# Substitutions in a nanobody against UPF0102 protein DSM104443_00652

The target is UPF0102 protein DSM104443_00652 from Betaproteobacteria: MPRVATGRRTARQVDGVAAEDRAAQHLADHGLVILARNFRTRFGEVDLIARDEGTLVFVEVRRRLSSARWGGALESVGPLKQRRLVAAARIYLSRLPSEPPCRFDVVALEGEECIWVRDAFVIA

The starting nanobody, numbered sequentially along its chain: EVQLVESGGGLVQAGGSLRLFCAASGFTLSDYTVAWLRQAPGKRREWVALIEPNGYTHYADSVKDRFTISRDNAKNTVSLQMNSLKPEDTAIYFCARYDFYGRELWGQGTQVTVSS

Predicted starting complex, target first:
Amino acid sequence: MPRVATGRRTARQVDGVAAEDRAAQHLADHGLVILARNFRTRFGEVDLIARDEGTLVFVEVRRRLSSARWGGALESVGPLKQRRLVAAARIYLSRLPSEPPCRFDVVALEGEECIWVRDAFVIA
Amino acid sequence: EVQLVESGGGLVQAGGSLRLFCAASGFTLSDYTVAWLRQAPGKRREWVALIEPNGYTHYADSVKDRFTISRDNAKNTVSLQMNSLKPEDTAIYFCARYDFYGRELWGQGTQVTVSS
Repeated sequence: MPRVATGRRTARQVDGVAAEDRAAQHLADHGLVILARNFRTRFGEVDLIARDEGTLVFVEVRRRLSSARWGGALESVGPLKQRRLVAAARIYLSRLPSEPPCRFDVVALEGEECIWVRDAFVIA
Repeated sequence: EVQLVESGGGLVQAGGSLRLFCAASGFTLSDYTVAWLRQAPGKRREWVALIEPNGYTHYADSVKDRFTISRDNAKNTVSLQMNSLKPEDTAIYFCARYDFYGRELWGQGTQVTVSS
């Protein structure tokens, strides 16, 4: 079949873009400025990078469904994922002329609900 | 020399429309997140609309469905179409560009006055 298009985008990739867009809108509604998306390194990636006044915010976006609802969404960012997010953030910060205050947030999405956890964890 | 210059402000009756322009010189505006903010007398500056380098747009609740932010790369400008204007929209409107580090570059502002 000469018309078969192979793998232009997976369903998982499309779902991730939609969740990322909704997270970005939610943050913007709360006054954050979205600076960059999908900052990727060999050691990890950051879904959204935003500015909250003078603070640089590294955001993990999660599409989560859980019977434990809010607790389940937060628990899905385990130690390995946290380390990879921090590794990518440190590379981003190393490119700056001076290091601003920063923090890590999680935005979890379930249907129409959006849970934004500020200062979800700290850099070790 | 890098600059942002706002234009298009003025006096308009409630229900009317205005289009603001933010022109950049010395750099390519489309590489950066650009926002419109406004400051009414005696109030803090508040964000109005934002456009990302990839074209995604975001709006404050107070202006959703009435204002449209857009980018014209050929002219190196960002514009704000403001429809169904209300007296509450009276403010100095500022254009801001945010670099990859979140540092701001501001224009001098343009006055919008909406009379009832």

Every structure and binding effect described here is computed rather than measured.

## G102Y

The binder's Gly102, in CDR3, hydrogen bonds through its backbone to target Arg51. What happens when it becomes tyrosine?

Predicted affinity falls sharply, and the candidate cannot be placed reliably on the target. The loop may need glycine's small size or backbone freedom. The starting design remains the running best.

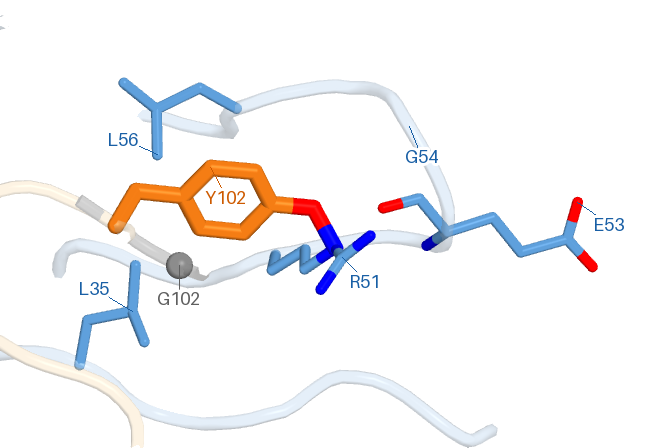
G102Y near target Leu35, Arg51 and Leu56, with the old side chain gray, the new one orange and target residues blue. The close-ups each come from a single predicted structure, whose polar contacts are dashed; only those that persist from model to model count as bonds in the text.

## Y101D

Tyr101 in CDR3 rests against target Arg95 and Leu96. How does aspartate compare?

Predicted affinity is higher, making this the running best. Asp101 keeps only the Leu96 contact, while binder Tyr98 gains one with target Arg51. A negative charge may suit the neighborhood of Arg95, although no salt bridge appears.

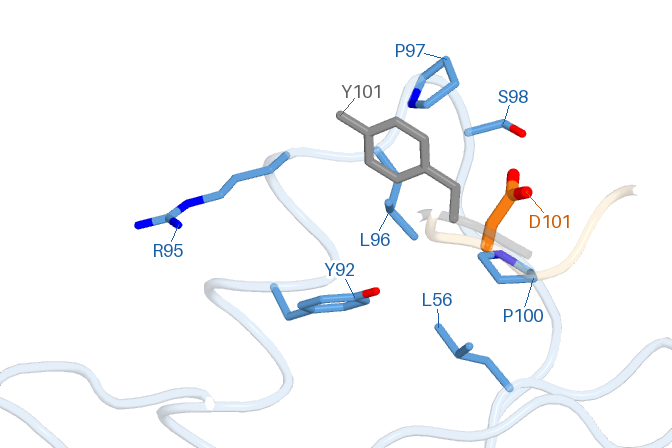
Y101D with target Tyr92, Arg95, Leu96 and Pro97.

## T33L

Thr33 in CDR1 touches target Val33 and hydrogen bonds to the backbone of target Ile34. What does leucine do here?

It gives much lower predicted affinity and no dependable binding pose. Leucine lacks the hydroxyl and adds bulk, so it probably loses the bond and crowds the target strand.

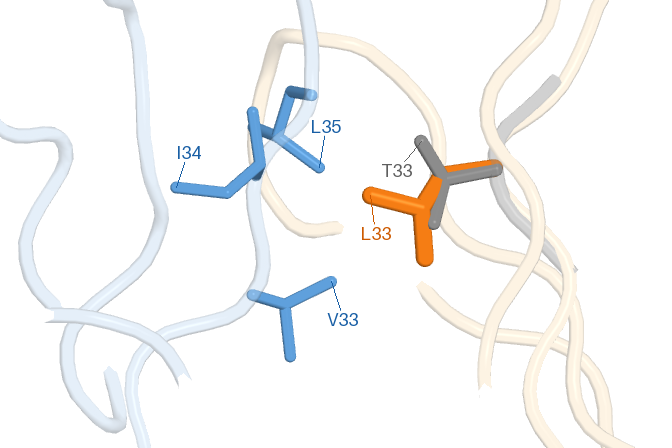
T33L laid onto the earlier pose, beside target Val33, Ile34 and Leu35.

## D99W+G102R

In CDR3, Asp99 grazes target Leu35, and the Gly102 backbone bonds to target Arg51. What if they become tryptophan and arginine?

Predicted affinity falls steeply, leaving the complex uncertain. The new arginine could repel Arg51, or the tryptophan could distort the loop; this candidate cannot separate the two.

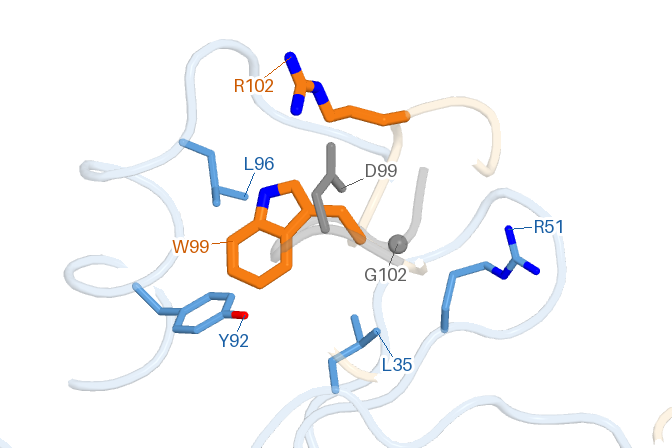
D99W+G102R on the earlier pose, with target Leu35, Arg51, Tyr92 and Leu96.

## E52Q

Glu52 in CDR2 lies against target Ile34 and forms a salt bridge with target Arg37. How does glutamine fare?

Predicted affinity is far lower, and no clear pose emerges. Glutamine has nearly the same shape but is neutral, which suggests that the charge pairing with Arg37 is what matters.

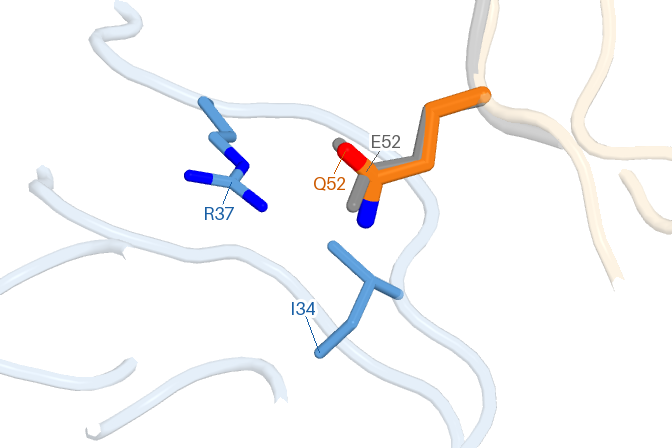
E52Q on the earlier pose, with target Ile34 and Arg37.

## N54S+E104L

Asn54 in CDR2 brushes target Arg37, while Glu104 in CDR3 lies against target Arg51 and forms a salt bridge with it. What do serine and leucine bring?

Predicted affinity falls. Neither new residue holds a contact with the target, though binder Tyr98 picks up target Leu35. The lost salt bridge is a plausible cause, but neither substitution is tested alone.

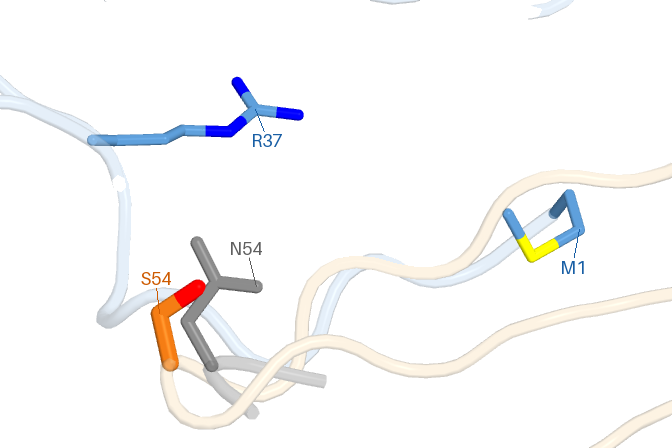
N54S with target Met1 and Arg37.

## R103H

Arg103 in CDR3 has no lasting contact with the target. Does histidine make a difference?

It does: predicted affinity is lower. His103 makes no lasting contact either, so the contacts leave this result unexplained.

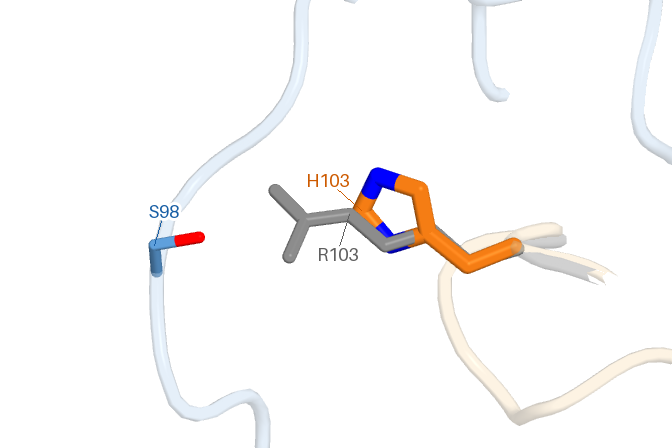
R103H with target Ser98.

## D99F

The binder's Asp99 only just reaches target Leu35. What follows when phenylalanine takes its place?

Predicted affinity falls a long way, and the binding position becomes unclear. So faint a contact hardly explains this. Aspartate may help shape CDR3, or an aromatic ring may not fit, and either would agree with D99W+G102R.

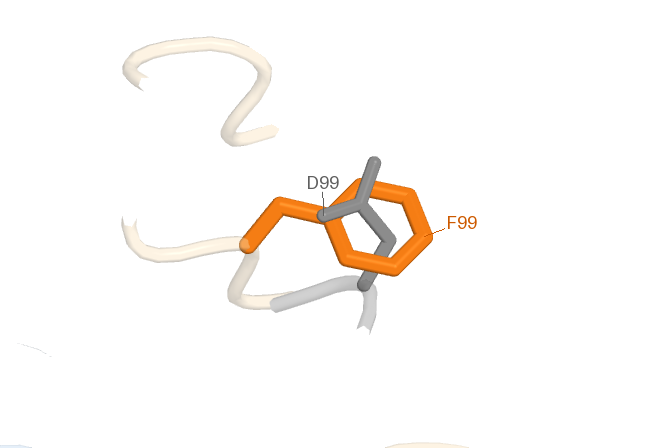
D99F on the earlier pose, with no target residue close enough to draw.

## E52Q+E104V

The binder's Glu52 and Glu104 form salt bridges with target Arg37 and Arg51, respectively. What is the effect of glutamine and valine?

The candidate has much lower predicted affinity and no reliable pose. Both charges are gone, but E52Q alone already causes a large loss, so valine's share is unknown.

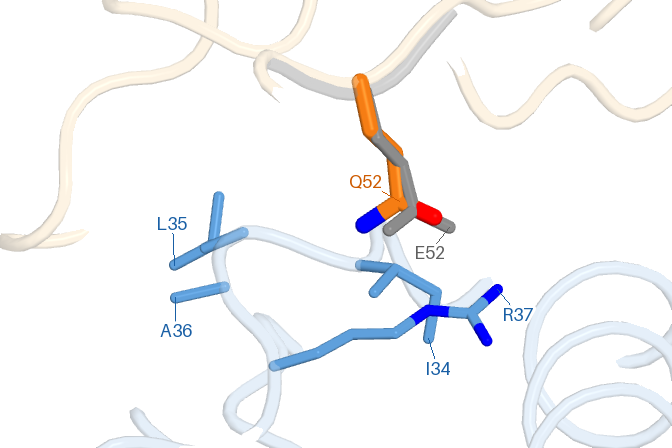
E52Q on the earlier pose, with target Ile34, Leu35, Ala36 and Arg37.

## Y98V

Tyr98 in CDR3 sits against target Val33 and Arg51. How does valine do in its place?

Predicted affinity falls heavily, with no trustworthy model of the complex. Valine is probably too short to span the surface that the ring covers. The running best still carries only Y101D.

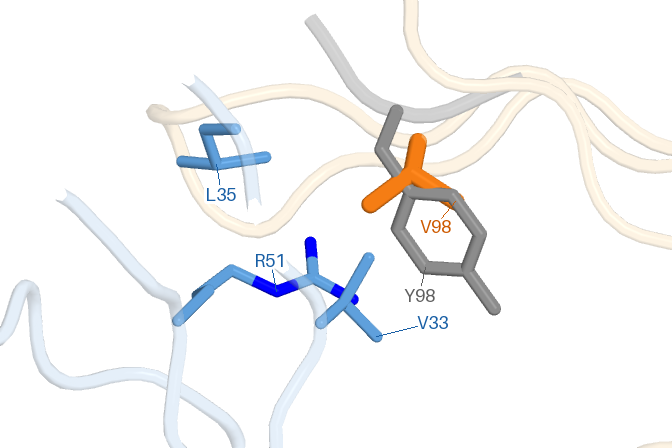
Y98V with target Val33, Leu35 and Arg51.

## Y59H+F100M

Tyr59 in CDR2 skims target Gln25 and Asp29, and Phe100 in CDR3 makes a backbone hydrogen bond to target Tyr92. What happens with histidine and methionine?

Predicted affinity rises, and both substitutions join the running best. His59 skims only Gln25. Met100 keeps the backbone bond and also settles against target Tyr92, Arg95 and Leu96. Its flexible chain may fit this patch better than a rigid ring, but the gain cannot be assigned to either substitution alone.

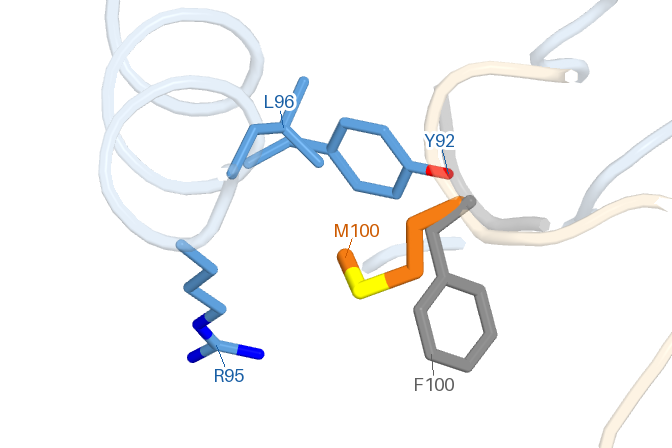
F100M with target Tyr92, Arg95 and Leu96.

## L50F

Leu50 in CDR2 touches target Val33 in the starting design but has no stable contact in the running best. What does phenylalanine change?

Predicted affinity is higher, and the candidate becomes the running best. Phe50 reaches target Ala28, Val33 and Ile34. The larger ring seems to fill a hydrophobic space between helix and strand.

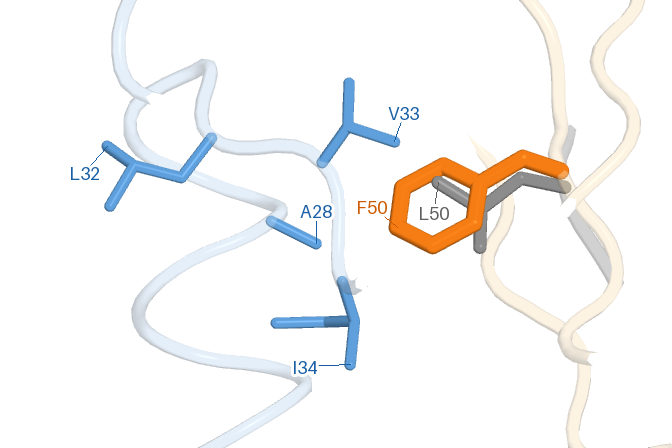
L50F with target Ala28, Leu32, Val33 and Ile34.

## R103K

The binder's Arg103 now lightly touches target Pro97. How does lysine compare?

Predicted affinity is about the same, so arginine stays. Lys103 grazes target Ser98 instead. Together with the histidine result, this may point to a preference for a long, positive side chain.

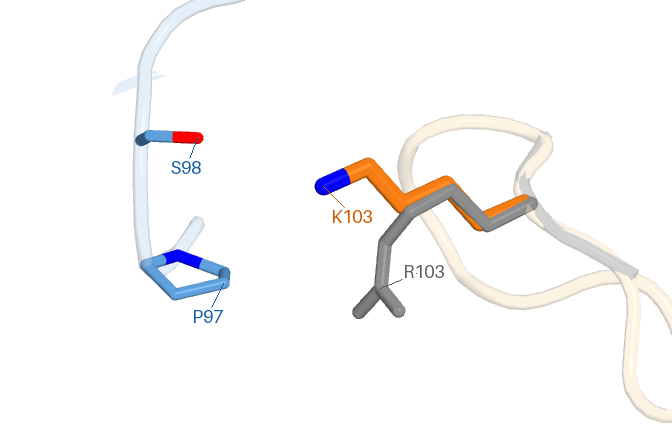
R103K with target Pro97 and Ser98.

## E52Y

The binder's Glu52 still touches target Ile34 and pairs with target Arg37. What if it becomes tyrosine?

Predicted affinity is far lower, and the pose is unresolved. Tyrosine can hydrogen bond but, like glutamine, lacks the negative charge that Arg37 appears to need.

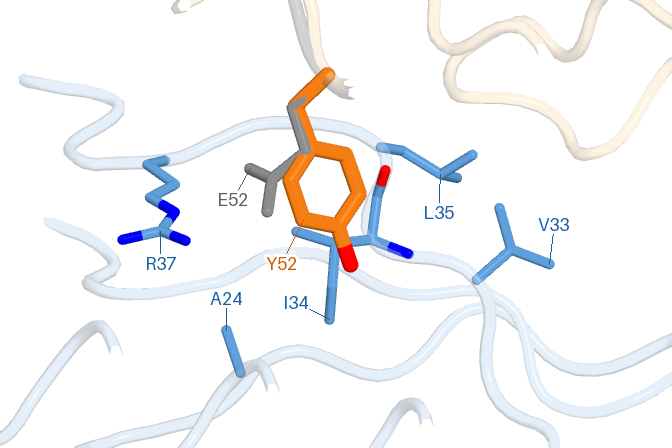
E52Y on the earlier pose, with target Ala24, Ile34 and Arg37.

## E52W+R103K

Binder Glu52 meets target Ile34 and Arg37, and binder Arg103 brushes target Pro97. How do tryptophan and lysine fare together?

Predicted affinity falls sharply, with no convincing placement on the target. Since R103K alone changes little, the likely cause is tryptophan, which removes the salt bridge and adds bulk.

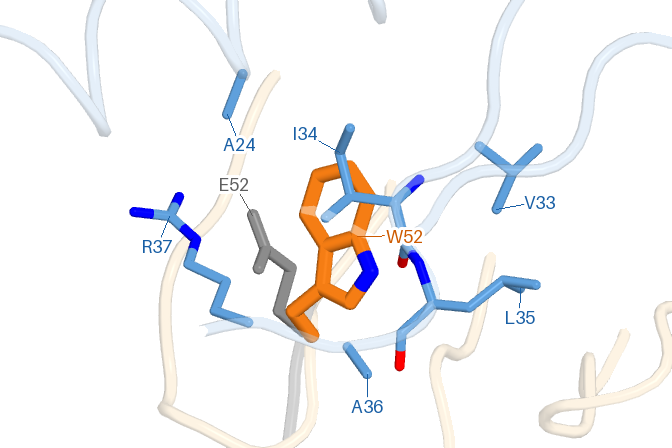
E52W on the earlier pose, with target Val33, Ile34 and Arg37.

## N54H

The binder's Asn54 makes glancing contact with target Arg37. What does histidine do here?

Predicted affinity is essentially unchanged, and asparagine stays. His54 lies more fully against Arg37, but a neutral ring may add little beside the existing salt bridge.

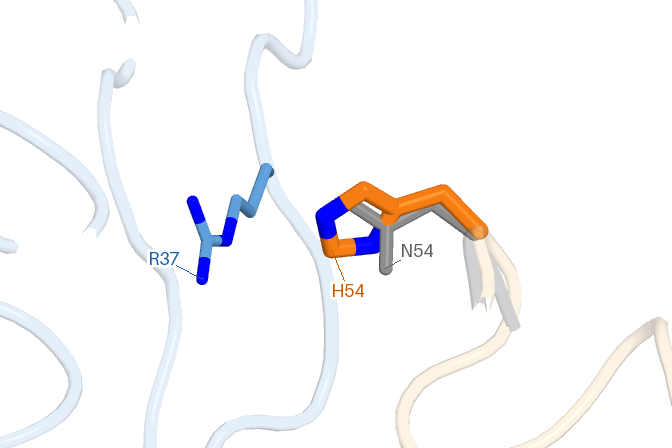
N54H with target Arg37.

## L50F+Y59H+F100M+Y101D

The best design overall carries these four substitutions, and its predicted affinity is far higher than that of the starting nanobody. Its interface is modelled with confidence.

Its sequence: EVQLVESGGGLVQAGGSLRLFCAASGFTLSDYTVAWLRQAPGKRREWVAFIEPNGYTHHADSVKDRFTISRDNAKNTVSLQMNSLKPEDTAIYFCARYDMDGRELWGQGTQVTVSS

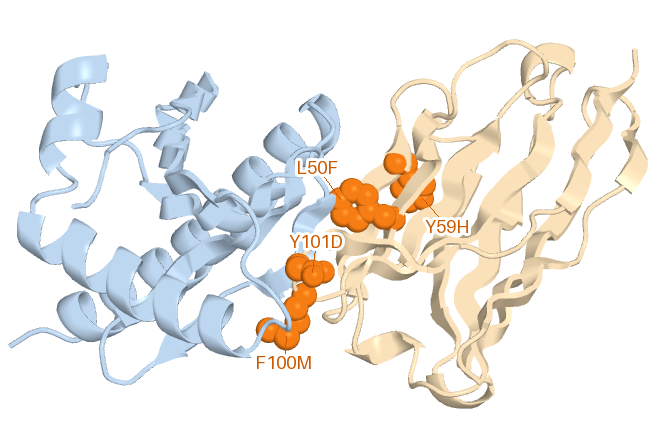
The whole final complex, with the target pale blue, the binder pale orange and side chains that differ from the start as orange spheres.

## What this target wants from a binder

The predictions favor acidic side chains facing the target's Arg37 and Arg51. The case for binder Glu52 is strong, since every replacement fares far worse. The case for Glu104 is less certain, because it changes only alongside other positions.

Along the target strand from Val33 to Leu35, they favor aromatic rings at binder positions 50 and 98, with a small, hydrogen-bonding threonine at 33. Near target Leu96, they favor aspartate at binder position 101 and methionine at 100, the latter tested only with His59. Binder Tyr56 and His58 cover the target helix from Asp21 to Ala28, and binder Asp61 sits near the like charge of target Asp29, but none of these three is varied.

The predictions argue against removing the salt bridges, shrinking binder Tyr98, or putting bulky side chains at binder positions 33, 99 and 102. Even residues with little target contact, such as the binder's Asp99 and Arg103, can matter to predicted affinity.